Designing a minibinder against peroxiredoxin-5

This site on molluscan peroxiredoxin-5 mixes two kinds of chemistry. A helix and nearby loops set leucine and alanine among lysines, acidic residues and serines, so a binder must cover nonpolar surface without stranding polar groups away from water.

Target sequence: MPIEVGQDLPVVDLFEGTPDKKVNTSEFLKGKVVIFGVPGAFTPTCSKDHVPGFLKSVEAIKLKDVKTVVCVSVNDPFVMAAWGKSLDPSGSIQFLADTTGAFARALDLTVDLTAVLGNVRSKRYALVVENGKIKGINVEPDGTGLTCSRGADILKLL

Starting binder, 78 residues: GYNVDLPEFLRVIREVLRRFFRRNYGGDRPDIRMRFELFEDGEIRAVVRAVGRGIVFDFSLSLELMYELYQRYLREEQ

Structure prediction before any mutation:
């Protein structure tokens, strides 16, 4: 079943920069954290709209006592690091690789994009996590569009 | 908003933003400029530009969030 409000944030390893640098999601169990998932680094909607829109909102989000804003994608960590650096040189968003898709599977928010991207990917979504519990969630109904999971949309849940 | 002295309100918002940038981006104190704009959805927002050490941050704040920040500041300074 897809993740719902009131459930615990799944605890899995994500990766930052290199395969040797683990960022386990247990780090997000205290305080308020915003996590948004995308189908793929360097893809048009993610690069041209979703991440830039989050960057325009990230200050307002953090002013609502959110300690970090995290972008997760089923990609390797080298790709995520390069992509994050290209879009967000100031480091306002933490870009983490869900290298094996373990986080997307734990959330039950996968979408099969093998035909166009070569593997199973994450649906597009945005989550509010407060003290380890899902307090708000917007998932794109078609899995890849951008209608409800923008930074401006997640502000309404904070 | 309602029942605020506008110059003092804006002074407080600038100070809140300076503290936010220091906390989140280091000891740099950016130059902060704000203007109010009417957006297509009919809401008025503050459009903010913060500039420090060659880094530019552009974002907007709703009036509701600004008032919330103002109220929080008053409580903490009292």
């Amino acid at each position: 079943m897809p993740i719902e409000v009131g459930q615990d944030l799944p605890v899995v390893d994500l990766f930052e920069g290199t395969p040797d640098k683990k960022v386990n999601t247990s780090e997000f169990l205290k305080g308020k954290v915003v996590i948004f998932g995308v189908p793929g680094a360097f893809t048009p909607t993610c690069s041209k709209d979703h991440v830039p829109g989050f960057l325009k909102s990230v200050e307002a989000i953090k002013l609502k006592d959110v300690k970090t804003v995290v972008c997760v994608s089923v990609n390797d960590p080298f790709v995520m690091a390069a992509w994050g650096k290209s879009l967000d040189p100031s480091g306002s968003i933490q870009f983490l690789a869900d290298t094996t898709g373990a986080f997307a599977r734990a959330l039950d928010l996968t979408v099969d994009l093998t035909a166009v991207l070569g593997n199973v990917r994450s649906k597009r979504y945005a989550l509010v996590v407060e003290n380890g519990k899902i307090k708000g969630i917007n998932v794109e109904p078609d899995g890849t569009g951008l209608t409800c999971s923008r930074g401006a949309d997640i502000l309404k849940l904070l | 908003g309602y029942n605020v002295d506008l110059p003092e309100f804006l002074r407080v918002i600038r100070e809140v933003l300076r503290r936010f940038f220091r906390r989140n981006y280091g000891g740099d104190r950016p130059d902060i400029r704000m203007r109010f704009e009417l957006f297509e959805d009919g809401e008025i927002r503050a459009v903010v530009r913060a500039v420090g050490r060659g880094i530019v941050f552009d974002f907007s704040l709703s009036l509701e969030l600004m008032y919330e920040l103002y109220q929080r500041y008053l409580r903490e300074e009292q």

All structures and changes in binding here come from computation, not measurement. Each trial mutates the reference, the best design so far, and is compared with it. Mutations carry forward only when a variant becomes the reference.

1. Will N24L + L61Q let the binder engage the target more strongly? Prediction: No, less strongly. In the reference, Asn24 on helix 1 grazes target Lys62, and Leu61 on strand 3 rests against target Ala60. The variant cannot be placed reliably, but polar glutamine may be a poor partner for alanine's methyl group.

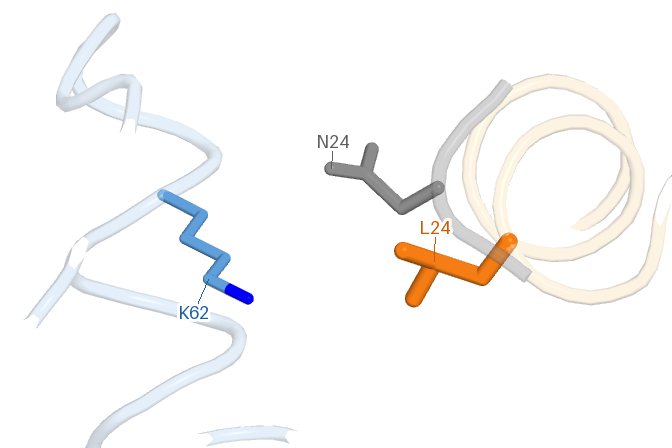
N24L overlaid on the reference pose near target Lys62, with the old side chain gray, the new orange and the target blue. Dashes in these pictures mark polar contacts in a single prediction; some don't hold up in repeat predictions, and the text doesn't count them.

2. Weaker or stronger: the binder with F20D + F59T? Prediction: Weaker. Binder Phe20 on helix 1 covers target Glu59, Lys62 and Leu63, while binder Phe59 on strand 3 meets the same glutamate. The new contacts are uncertain, but removing both rings probably costs packing, and aspartate may repel that glutamate.

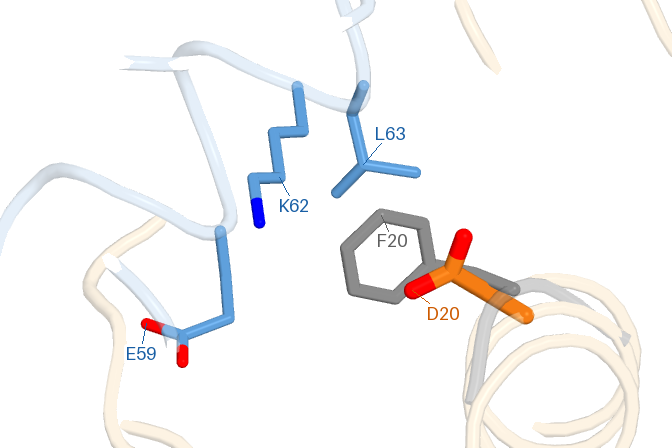
F20D overlaid on the reference pose, with target Glu59, Lys62 and Leu63.

3. How does L61Y + L69W alter the way the binder recognises the target? Prediction: Recognition worsens. Binder Leu61 and Leu69, the latter on helix 2, lie against target Ala60 and Leu63 respectively. No dependable arrangement emerges for the variant, whose larger rings may crowd the target helix.

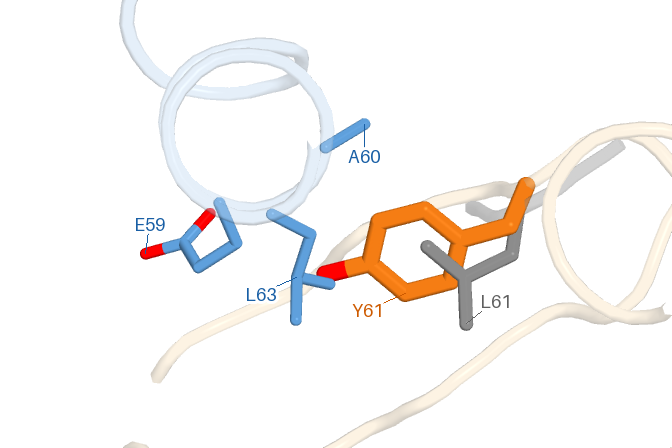
L61Y overlaid on the reference pose, with target Glu59, Ala60 and Leu63.

4. Will Y25F + F57W strengthen engagement? Prediction: No, it weakens. Binder Tyr25 on helix 1 hydrogen-bonds to target Ser92, and binder Phe57 on strand 3 leans on target Ser90. With the variant's placement unresolved, either the missing hydroxyl or tryptophan's bulk could be responsible.

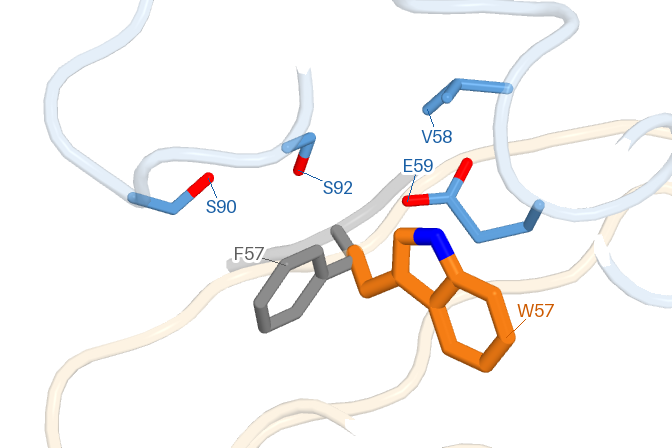
F57W overlaid on the reference pose, with target Val58, Glu59, Ser90 and Ser92.

5. Weaker or stronger: the binder with F20H? Prediction: Much stronger, and this becomes the reference. Histidine keeps phenylalanine's packing against target Lys62 and Leu63 and adds a hydrogen bond to target Glu59. Binder Tyr25 also settles against that glutamate, hydrogen-bonding to it and to target Lys62. A compact polar ring apparently covers the surface while satisfying the carboxylate.

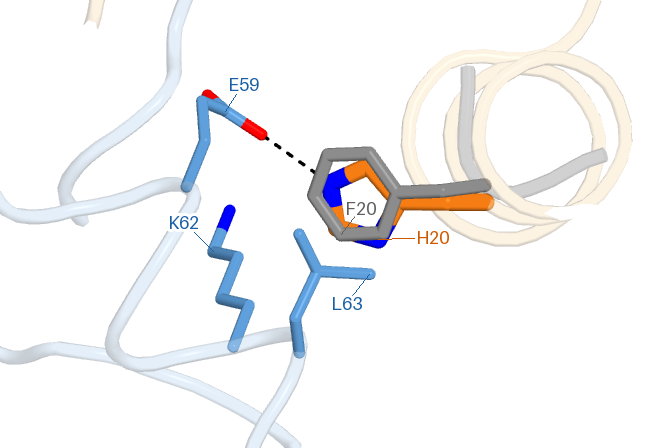
F20H with target Glu59, Lys62 and Leu63.

6. How does F21D alter recognition? Prediction: It worsens greatly. Binder Phe21 on helix 1 presses against target Glu59, whereas aspartate makes no lasting contact, plausibly because it is short and shares the glutamate's charge. Binder Tyr25 loses its bond to target Ser92, and binder Phe57 shifts from target Ser90 to Val58 and Glu59.

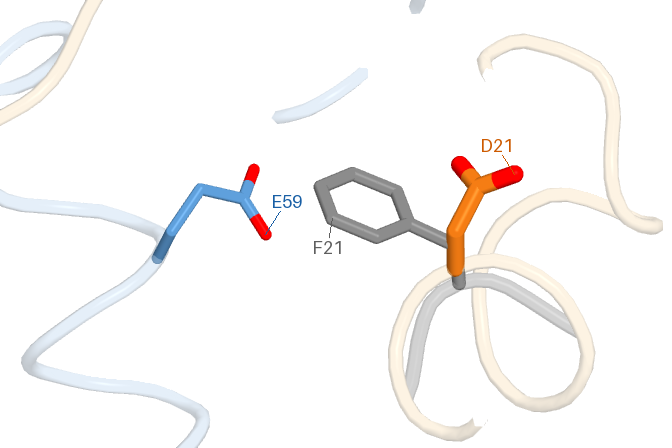
F21D with target Glu59.

7. Will I55V + L61A let the binder engage more strongly? Prediction: No, far less strongly. On binder strand 3, Val55 only brushes target Ser90, where isoleucine packs, and Ala61 loses leucine's contact with target Ala60. Binder Phe59 and Leu65 gain contact with target Leu63, apparently without compensating for the shortened side chains.

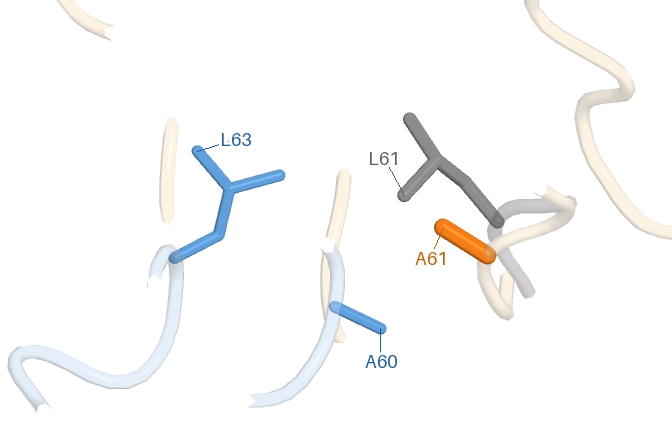
L61A with target Ala60 and Leu63.

8. Weaker or stronger: the binder with E76R? Prediction: Neither, so the reference stays. Position 76 on binder helix 2 has no persistent target contact with either residue, which probably explains why reversing its charge matters little.

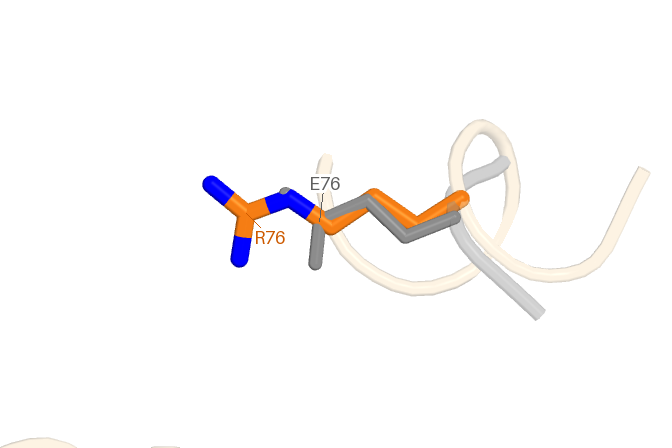
E76R, with no target residue close enough to draw.

9. How does L17A + F59Y alter recognition? Prediction: It worsens sharply. Alanine on binder helix 1 gives up leucine's contact with target Leu63. Binder Tyr59 still meets target Glu59, but binder Phe21 no longer does. Lost nonpolar bulk, an awkwardly placed hydroxyl or both could disturb the packing.

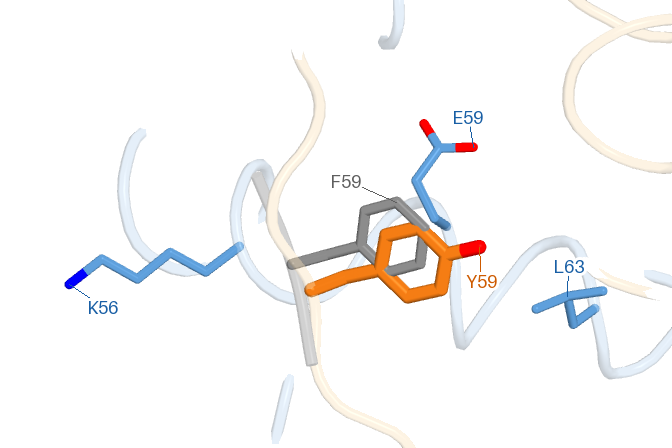
F59Y with target Lys56, Glu59 and Leu63.

10. Will F57T + S60I let the binder engage more strongly? Prediction: Yes, more strongly, giving a new reference. Where binder Ser60 skims target Ala60, Ile60 forms a backbone-to-backbone hydrogen bond with target Lys56. Isoleucine favors extended backbones and may steady strand 3. That could outweigh the losses: binder Thr57 leaves target Ser90 and only grazes target Glu59, and binder Tyr25 loses its bond to target Ser92.

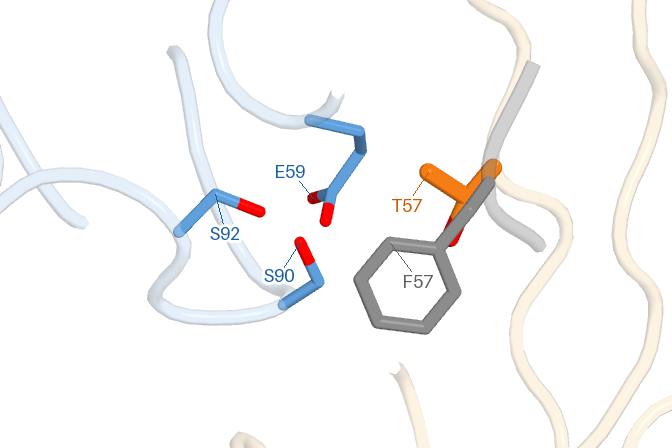
F57T with target Glu59, Ser90 and Ser92.

11. Weaker or stronger: the binder with L17I + H20W? Prediction: Much weaker. In the reference, Leu17 lightly touches target Leu63, while His20 bonds to target Glu59 and covers target Lys62 and Leu63. The variant has no trustworthy placement. Tryptophan may be too large, or branched isoleucine may unsettle helix 1.

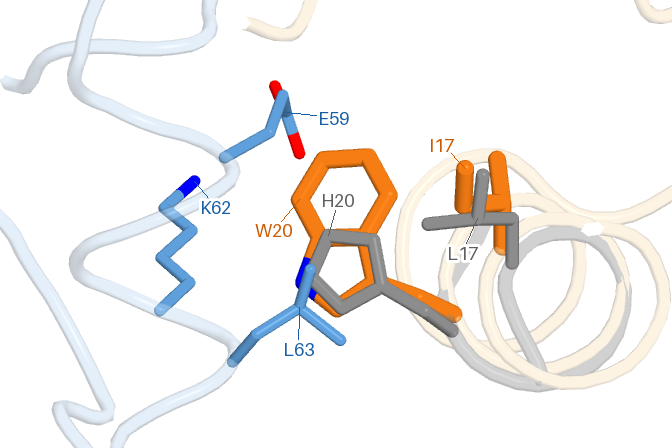
H20W + L17I overlaid on the reference pose, with target Glu59, Lys62 and Leu63.

12. How does P30I + E77N alter recognition? Prediction: It is essentially unchanged. Binder positions 30, in a loop, and 77, on helix 2, lack stable target contacts before and after. Target Ser90 gains a backbone hydrogen bond from binder Val56 but loses packing from binder Ile55, possibly an even trade.

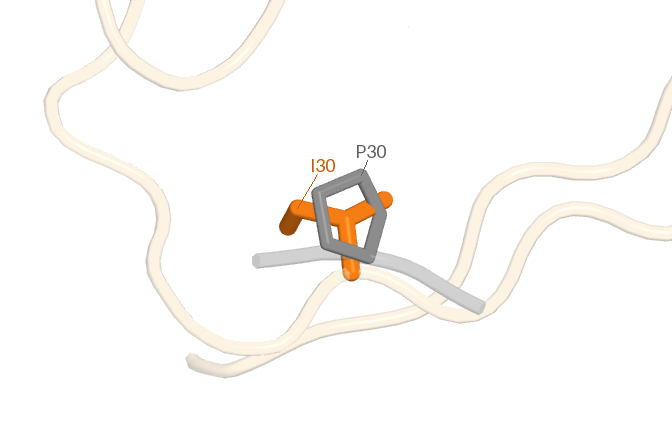
P30I, with no target residue close enough to draw.

13. Will F21R + F59E strengthen engagement? Prediction: No, it weakens greatly. Both binder phenylalanines lie against target Glu59, and their replacements leave the binding arrangement uncertain. Arginine could in principle pair with that glutamate, but lost aromatic packing and a second acid nearby may cost more.

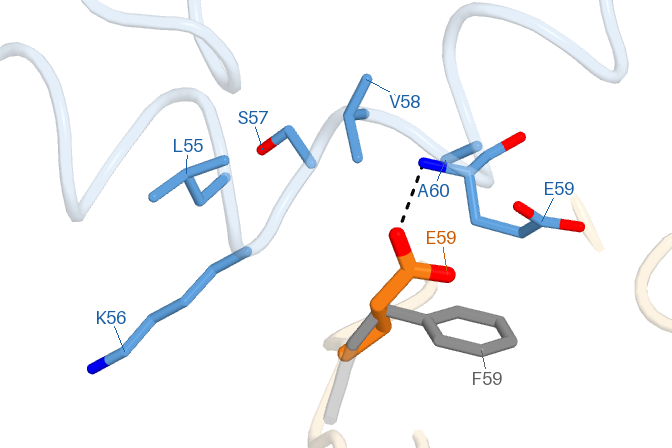
Binder mutation F59E with target residues Lys56, Glu59 and Ala60.

14. Weaker or stronger: the binder with V16L + F21N? Prediction: Much weaker. On binder helix 1, Leu16 loses valine's faint contact with target Leu63, and Asn21 loses phenylalanine's packing against target Glu59. Alongside F21D, this suggests that losing the ring hurts even without added charge, though V16L may contribute.

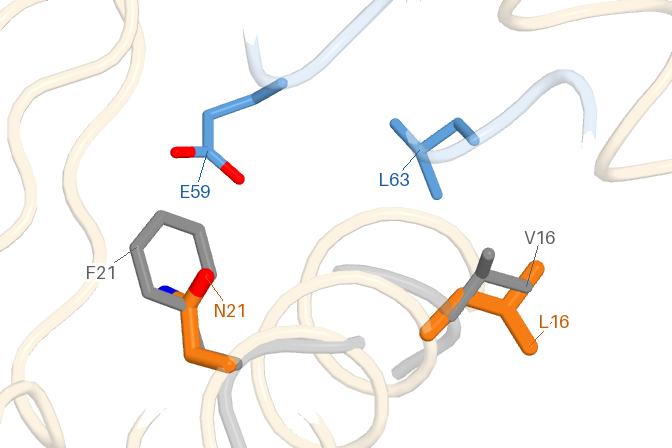
F21N + V16L with target Glu59 and Leu63.

15. How does I55R + T57F alter recognition? Prediction: It improves, and this becomes the reference. Binder Arg55 keeps isoleucine's contact with target Ser90. Restored Phe57 also meets that serine, whereas threonine only skims target Glu59, and binder Val56 gains a backbone hydrogen bond to the serine. Fuller coverage of this loop may explain the gain, though neither mutation is isolated.

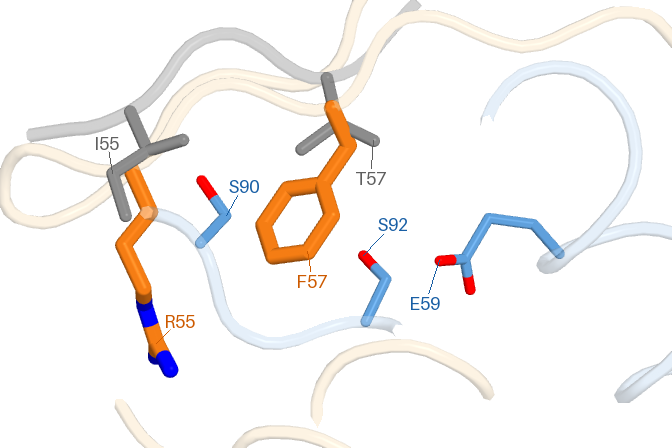
T57F + I55R with target Glu59, Ser90 and Ser92.

16. Will E77N alone let the binder engage more strongly? Prediction: No, about as strongly. Neither glutamate nor asparagine holds a target contact from this end of binder helix 2, so the charge appears dispensable.

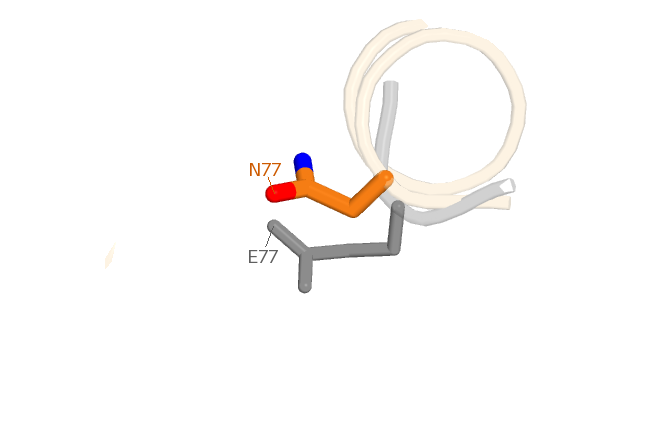
E77N, with no target residue close enough to draw.

17. Weaker or stronger: the binder with D58A + L65V? Prediction: Weaker. Position 58 on binder strand 3 just reaches target Lys56 and Leu55 with either residue. On binder helix 2, Leu65 fits against target Ala60 and Lys64, which valine only brushes. Shorter reach is the likelier cause, although D58A cannot be excluded.

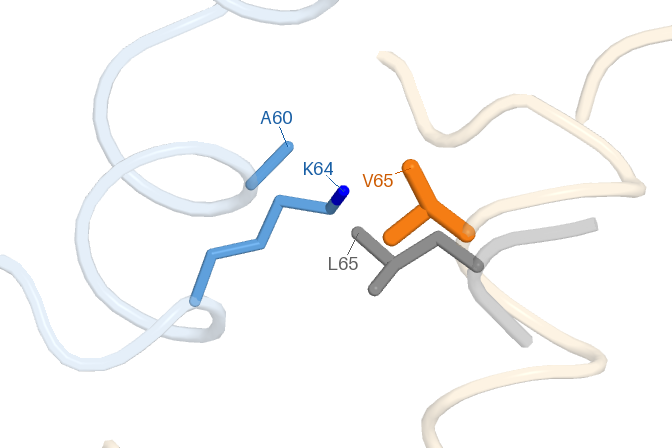
L65V with target Ala60 and Lys64.

18. How does I60A alter recognition? Prediction: It worsens. Binder Ile60 both packs against target Lys56 and bonds to its backbone, whereas alanine makes only glancing contact with target Lys56 and Ala60. Binder Phe59 also loses that lysine. Alanine has the same backbone groups, so isoleucine's side chain probably helps position the strand.

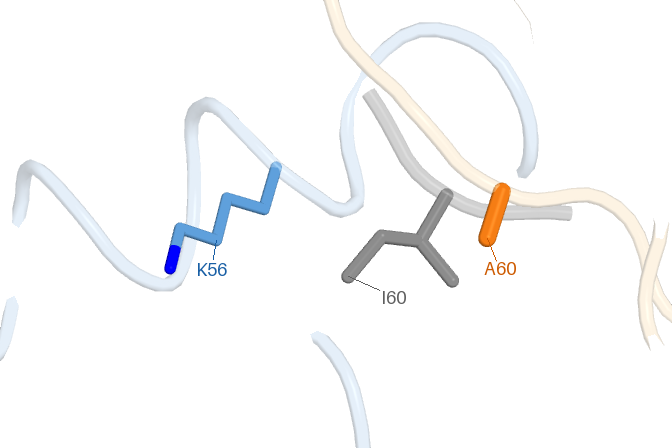
I60A with target Lys56.

19. Will H20K + V56T let the binder engage more strongly? Prediction: No, far less strongly. Binder Lys20 still covers target Lys62 and Leu63, but trades histidine's hydrogen bond to target Glu59 for one to the target Lys62 backbone. Binder Thr56 retains valine's backbone bond to target Ser90. Losing histidine therefore seems the likelier cause, with positive charge a poor substitute.

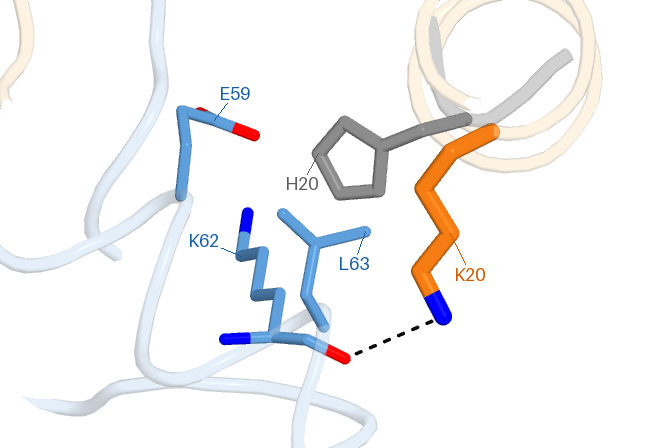
H20K with target Glu59, Lys62 and Leu63.

The best design overall comes from trial 15. It carries F20H + I55R + S60I and is predicted to bind far better than the start.

Final sequence: GYNVDLPEFLRVIREVLRRHFRRNYGGDRPDIRMRFELFEDGEIRAVVRAVGRGRVFDFILSLELMYELYQRYLREEQ

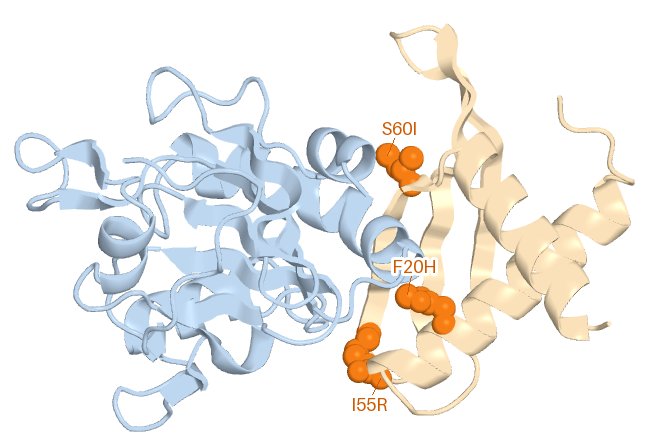
The final complex, with the target pale blue, the binder pale orange and side chains that differ from the start as orange spheres.

What does this target want from a binder? The predictions favor surrounding target Glu59 with rings: binder His20 and Tyr25 for hydrogen bonds, and binder Phe21 and Phe59 for packing. Along binder strand 3, they favor a branched nonpolar residue, Ile60, against target Lys56, with binder Arg55, Phe57 and the Val56 backbone meeting target Ser90. Binder leucines 61, 65 and 69 cover target Ala60, Leu63 and Lys64. Binder Glu68 and Arg72 form modelled salt bridges with target Lys64 and Asp65 respectively, though no trial tests them.

The predictions disfavor acids near target Glu59, replacing binder His20 or Phe21, and shrinking binder Ile60. Variants that resize the interface leucines also fare worse, although always with a second mutation present. Charge changes at binder positions 76 and 77, away from the interface, are expected to do little.